# Substitutions in a minibinder against a thioredoxin domain-containing protein

The target is a eukaryotic thioredoxin domain-containing protein.

Target sequence: MSKIVRVPSPAEFDSIMADLADEPLVFVVFISSVAPETGETWCPDCVIADPVIRKTVFELKNAILVECPVGSRDEYKNRPEHPYRVHPKIQLRAIPTLMRWKGDGPVGTPLVEEGCLVPEDIHKLAEL

Starting binder sequence: QLKLEGLSPEGKEVFNKVVKEEGMSEEQQKIFYQAAKKYQKGRKNPKKIYLVFKALFWKLFVNQ

A model of the two together, with the target as the first chain:
């Protein structure tokens, strides 16, 4: 069964991914956090990408989707020191970003922004 | 007929293409235009705008 794992803050990322190191099909997605005033993620690109990513990953058998909110808009925008931006194996440049994670690091080319809207490319990541 | 003034030239072209491809009603076009203004952002690449507008149509009118 495919499932979602949530990383509540960047500080927990490494420990959570270590717990998943033996899982065969793991995706990590970096997204904006939910804005309290709207109940939706504050980044419009994340709003439209979320259903595409979830549907495509859940069509795969036994996939794990690790959701990694980056925080509020103020915590992320124009913050080069953001933990996911400086993380040596992530080096986050934009959101949404979808990675296949295998063992202790990413494999393949991350899908960034509009790239997350192409199910065929998500399937290609799954095959690596 | 919508004048699409909130979209770039590239955005207008892609908007009209997606409207035609999906067979949008006039009412759907009005809703789609208001959202497309927000989701176009500063994109100039028609392929990227197209991916965004197709995903937007699906979110607004298909995946409810």

All structures here are computed rather than measured, and every statement about binding is a prediction drawn from a modelled interface.

1. K41R+L51E makes the modelled interaction much weaker than that of the starting design, which remains the running best. Binder K41, in a loop, forms a salt bridge with target D45, while L51, in the binder's third helix, rests against target E114 and V118. The variant has no reliable pose from which to read new contacts. Arginine keeps the positive charge, whereas glutamate replaces a nonpolar contact with a negative charge near the target's acidic E114. Repulsion is a plausible cause, though the two substitutions cannot be separated.

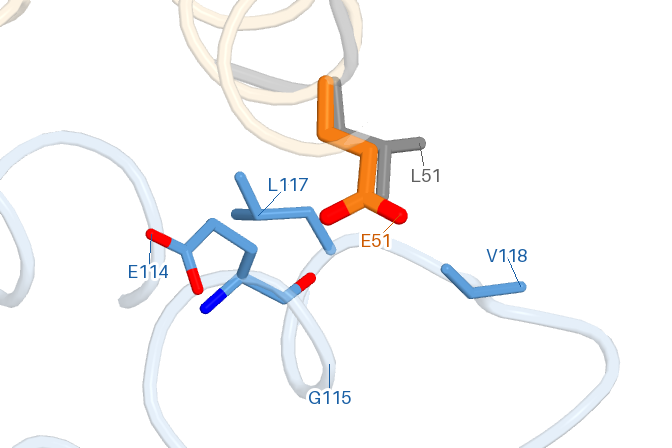
L51E is laid onto the earlier design's pose near target E114, L117 and V118, with the old side chain gray, the new one orange and target residues blue. Only one of the repeated predictions is pictured each time, with dashes for its possible hydrogen bonds; a bond that most other predictions lack is treated as absent in the text.

2. With R43A+L51M, the modelled interaction again weakens sharply, and neither substitution is kept. Binder R43 reaches from the loop to form salt bridges with target D45 and E114, and also lies against E114. Alanine has neither the charge nor the length to do this. Methionine preserves the nonpolar character of position 51, so the missing arginine is the likelier cause, but the model settles on no dependable complex.

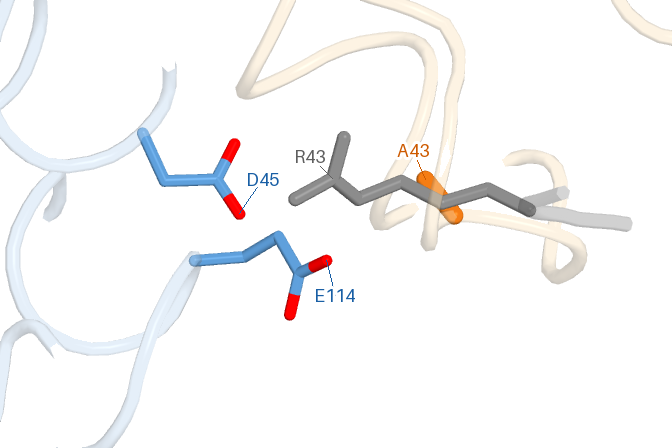
R43A is laid onto the earlier design's pose beside target D45 and E114.

3. R43N alone gives a far weaker modelled interaction, and the starting design stands. Asparagine can donate hydrogen bonds, but it is short and neutral, and cannot reproduce arginine's salt bridges to target D45 and E114. The binder's placement becomes uncertain after this single substitution, which suggests that polarity is not enough at this acidic patch.

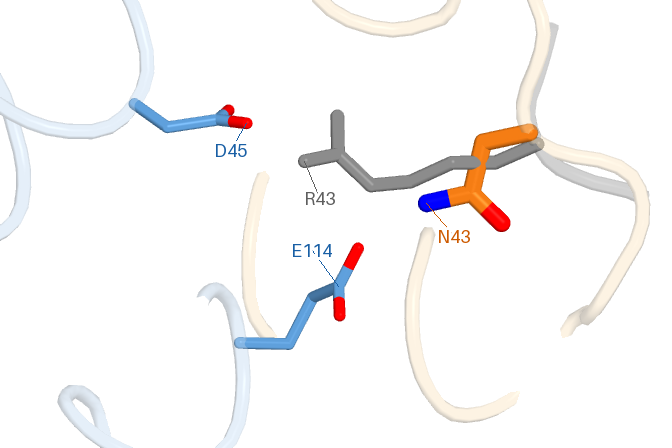
R43N is superimposed on the earlier design's pose, with target D45 and E114.

4. V52F weakens the modelled interaction greatly and is discarded. Binder V52, in the third helix, makes a compact hydrophobic contact with target I48. Phenylalanine is also hydrophobic, yet the variant yields no trustworthy pose. Its broad, rigid ring may fit poorly in a space that suits valine.

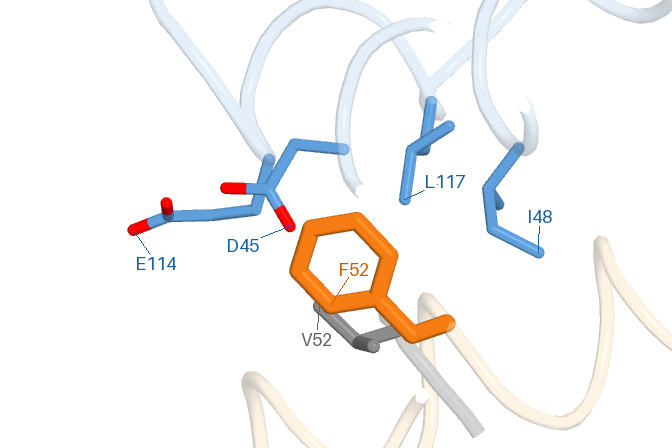
V52F is shown with target D45, I48, E114 and L117.

5. For L56Y, the modelled interaction is also much weaker, leaving the running best unchanged. Binder L56, a helical turn beyond V52, only grazes target I48, and with tyrosine the complex cannot be placed with confidence. So light a contact does not explain so large a loss. The ring may crowd the interface or disturb the binder's own packing.

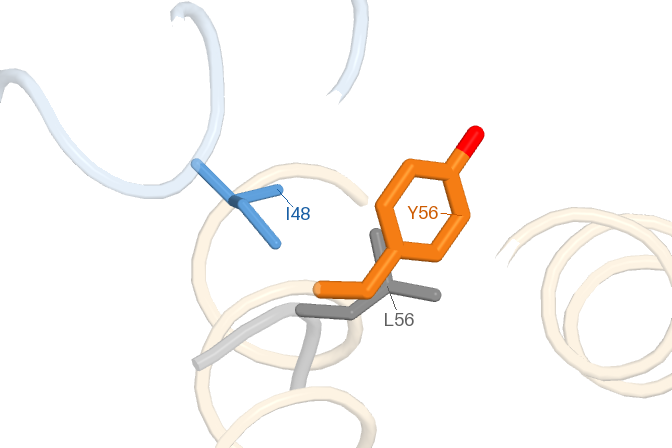
L56Y is shown next to target I48.

6. K41V+R43M brings a steep drop in the strength of the modelled interaction and is not carried forward. The substitutions remove the positive charges with which the binder loop pairs with target D45 and E114. No reliable pose remains, consistent with nonpolar side chains being poor partners for these carboxylates, though the share of each substitution is unknown.

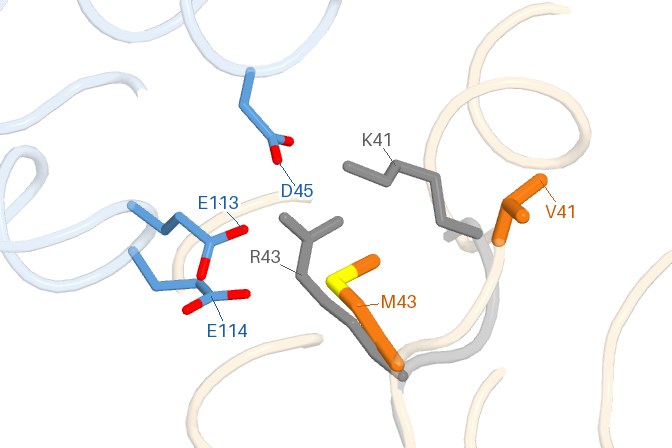
K41V+R43M is laid onto the earlier design's pose near target D45, E113 and E114.

7. The variant R43H+L51Q has a much weaker modelled interaction and is set aside. Histidine is shorter than arginine and mostly uncharged at neutral pH, making it an unlikely replacement in the salt bridges to target D45 and E114. Glutamine puts a polar amide where leucine meets target E114 and V118. Either could contribute, and the pose is too uncertain to distinguish them.

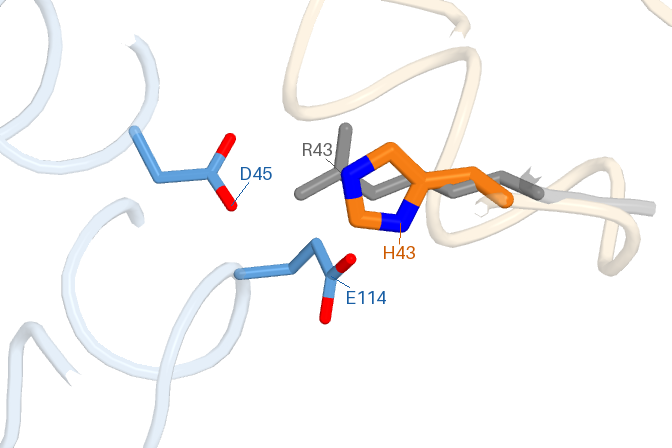
R43H is overlaid on the earlier design's pose beside target D45 and E114.

8. R43M by itself makes the modelled interaction far weaker, so the starting design is still the running best. Methionine is long and flexible and could in principle lie against target E114, but it cannot form a salt bridge there or with D45. The model finds no convincing arrangement even with binder K41 intact. Together with R43N, this points to positive charge as a key contribution of position 43.

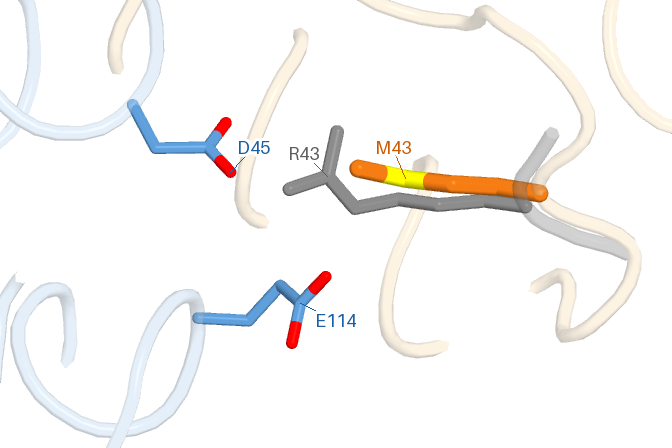
R43M is placed on the earlier design's pose with target D45 and E114.

9. W58F+N63D strengthens the modelled interaction and becomes the running best. Near the end of the binder's third helix, F58 lies against target P51 and K55 just as tryptophan does, so the smaller ring appears sufficient. In the binder's terminal loop, D63 rests on target P51, which asparagine only brushes. Binder K59 also gains contact with P51, while binder K38 loses its contact with target P44. Closer packing around the proline may explain the gain, and the added negative charge might suit target K55, although no salt bridge appears. Neither substitution can be credited alone.

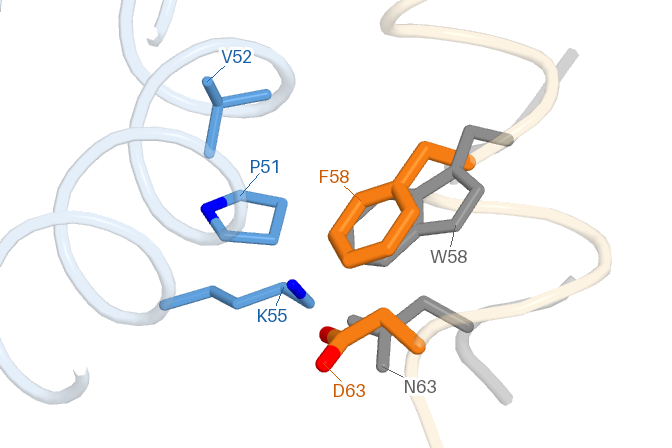
W58F+N63D is shown with target P51, V52 and K55.

10. Adding L51Y+V52I makes the modelled interaction weaker, and the running best retains L51 and V52. In that design, binder L51 touches target E114, L117 and V118; tyrosine keeps L117 and V118 but loses E114. Isoleucine at binder position 52 trades valine's contact with target I48 for E114 and L117. Elsewhere, binder Y39 gains a hydrogen bond to the backbone of target P44, and binder A55 meets target I48. The contacts give no clear reason for the loss, but they show that new contacts need not add up to a better predicted fit.

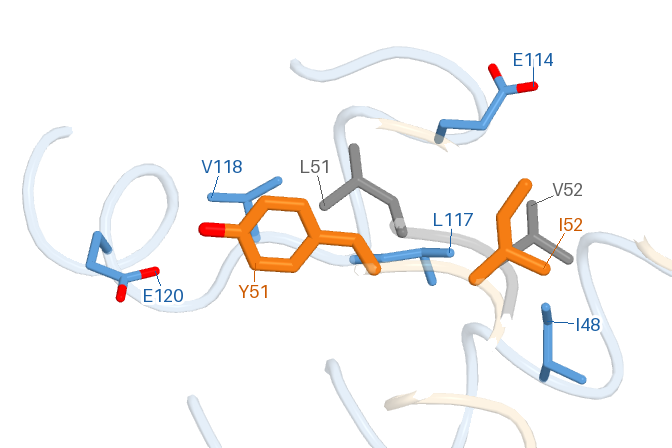
L51Y+V52I is shown among target I48, E114, L117, V118 and E120.

11. With E22K+V52R, the modelled interaction gets stronger, and both substitutions join the running best. Binder position 22, in the first helix, has no lasting contact with the target as either residue. R52 keeps valine's contact with target I48, lies along E114, and forms salt bridges with D45 and E114. Binder R43 gives up target D45 and pairs with E113, still holding E114. Binder K41 now also rests against D45, and binder K38 regains target P44.

Arginine seems suited to this boundary between nonpolar and acidic surfaces because its flexible stem can pack while its charged tip reaches the carboxylates. That would explain why it is accommodated where phenylalanine is not. E22K may also help by making the binder more positive, and neither substitution is tested alone.

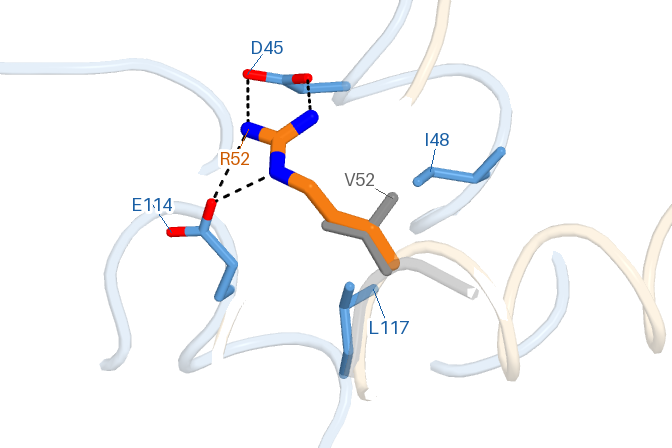
V52R is shown with target D45, I48, E114 and L117.

12. A55R, in turn, leaves the modelled interaction far weaker and is rejected. Binder A55, in the third helix, sits against target I48 and L117, where a methyl group suits the close approach of hydrophobic surfaces. With arginine, no credible pose emerges. The likely difficulty is fitting a long, charged side chain into a tight nonpolar space, even with acidic residues close by.

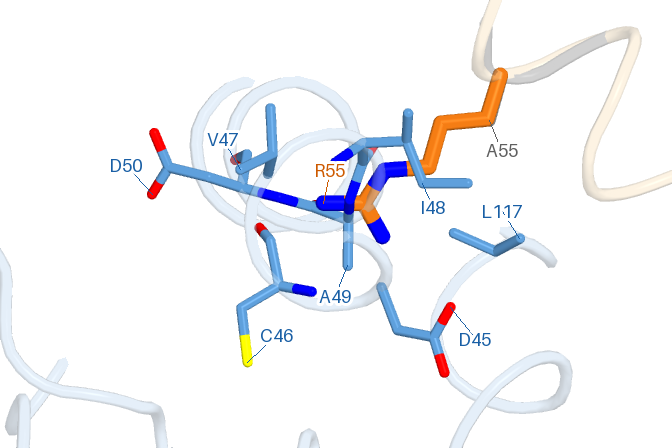
A55R is laid onto the earlier design's pose among target D45, V47, I48, D50 and L117.

13. Y39W+L51R produces a much weaker modelled interaction, and the running best holds. Binder Y39, in the second helix, covers target P44 and I48, while binder L51 lies on target L117 and V118. Tryptophan enlarges the ring and removes its hydroxyl, and arginine brings charge to a hydrophobic contact. Either could upset the fit, but without a dependable pose the cause stays open.

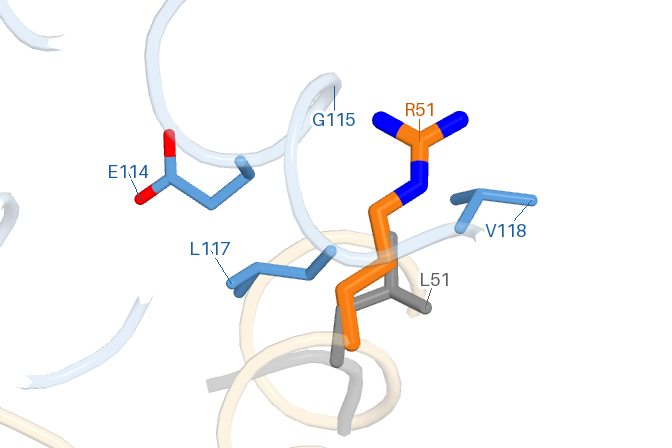
L51R is shown near target E114, L117 and V118.

14. K59Y makes the modelled interaction stronger and is carried into the running best. Binder K59, in the third helix, touches target V47 and P51 without forming a salt bridge. Tyrosine retains these contacts and adds I48, probably because a flat ring covers this nonpolar stretch of target helix better than a thin lysine chain. Binder Y39 also gains a hydrogen bond to the backbone of target P44, while binder R52 loses contact with I48. As the only substitution, K59Y accounts for the net gain.

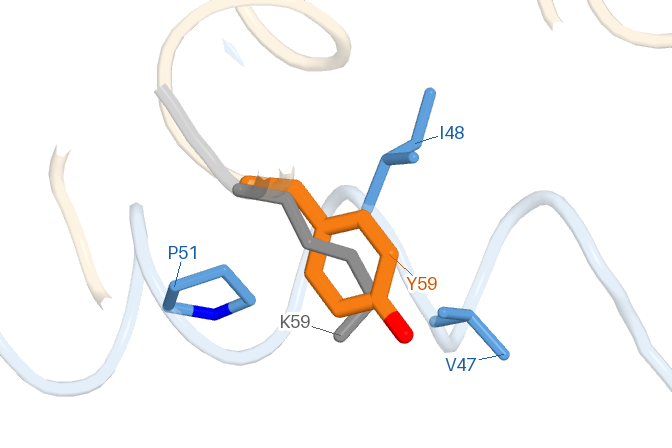
K59Y is shown beside target V47, I48 and P51.

15. Under R52F+V62I, the modelled interaction weakens markedly, so neither is adopted. Phenylalanine removes the salt bridges from binder R52 to target D45 and E114, and the pose becomes unreliable. Binder V62, at the end of the third helix, has no persistent target contact to lose. Position 52 is therefore the likelier source, in agreement with the result for V52F.

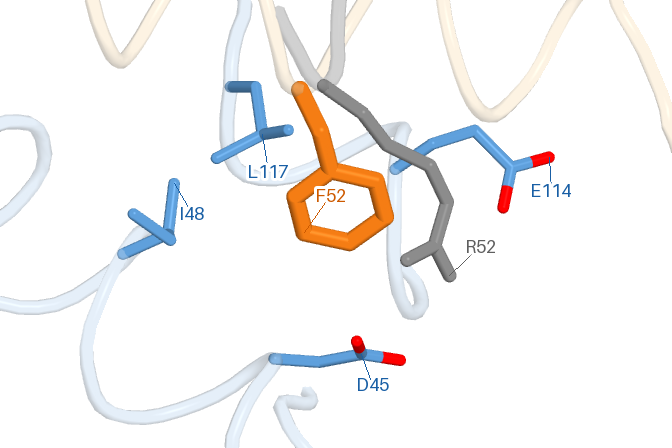
R52F is shown with target D45, I48, E114 and L117.

16. R43A+R52Y makes the modelled interaction much weaker and does not displace the running best. Binder R43 pairs with target E113 and E114, and binder R52 with D45 and E114. Alanine and tyrosine can supply none of these salt bridges, and the model offers no reliable complex. The result fits the earlier losses from neutral residues at position 43 and an aromatic ring at position 52, without apportioning the effect.

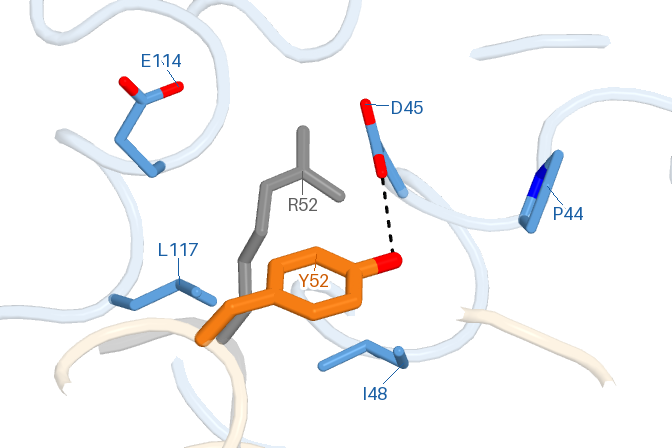
R52Y is shown among target P44, D45, I48, E114 and L117.

The best design overall is variant 14, which carries E22K+V52R+W58F+K59Y+N63D. Its modelled interaction is much stronger than that of the starting design, and its interface is predicted with confidence.

Final binder sequence: QLKLEGLSPEGKEVFNKVVKEKGMSEEQQKIFYQAAKKYQKGRKNPKKIYLRFKALFFYLFVDQ

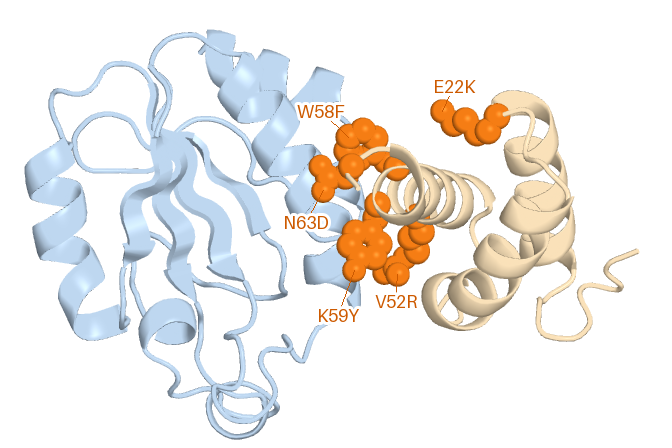
The whole final complex shows the target in pale blue and the binder in pale orange, with side chains that differ from the start as orange spheres.

Against this target, the predictions favor long, positively charged side chains facing the acidic patch of D45, E113 and E114. Binder K41 pairs with D45, R43 with E113 and E114, and R52 with D45 and E114, while K48 rests against E114. The evidence is firmest for R43, where both polar and nonpolar neutral replacements sharply weaken predicted binding.

On the neighboring nonpolar surface, the predictions favor side chains matched to the available space. Binder Y39 covers target P44 and I48, L51 meets L117 and V118, the small A55 fits against I48 and L117, and L56 touches I48. Aromatic rings suit the far end of the binder helix, with F58 on target P51 and K55 and Y59 across V47, I48 and P51, while binder D63 adds a contact with P51.

The predictions argue against neutralizing binder position 43, placing aromatic rings at 52 or 56, and putting a large, charged residue at 55. Leucine remains the safest choice at 51, although every alternative there is tested only alongside another substitution.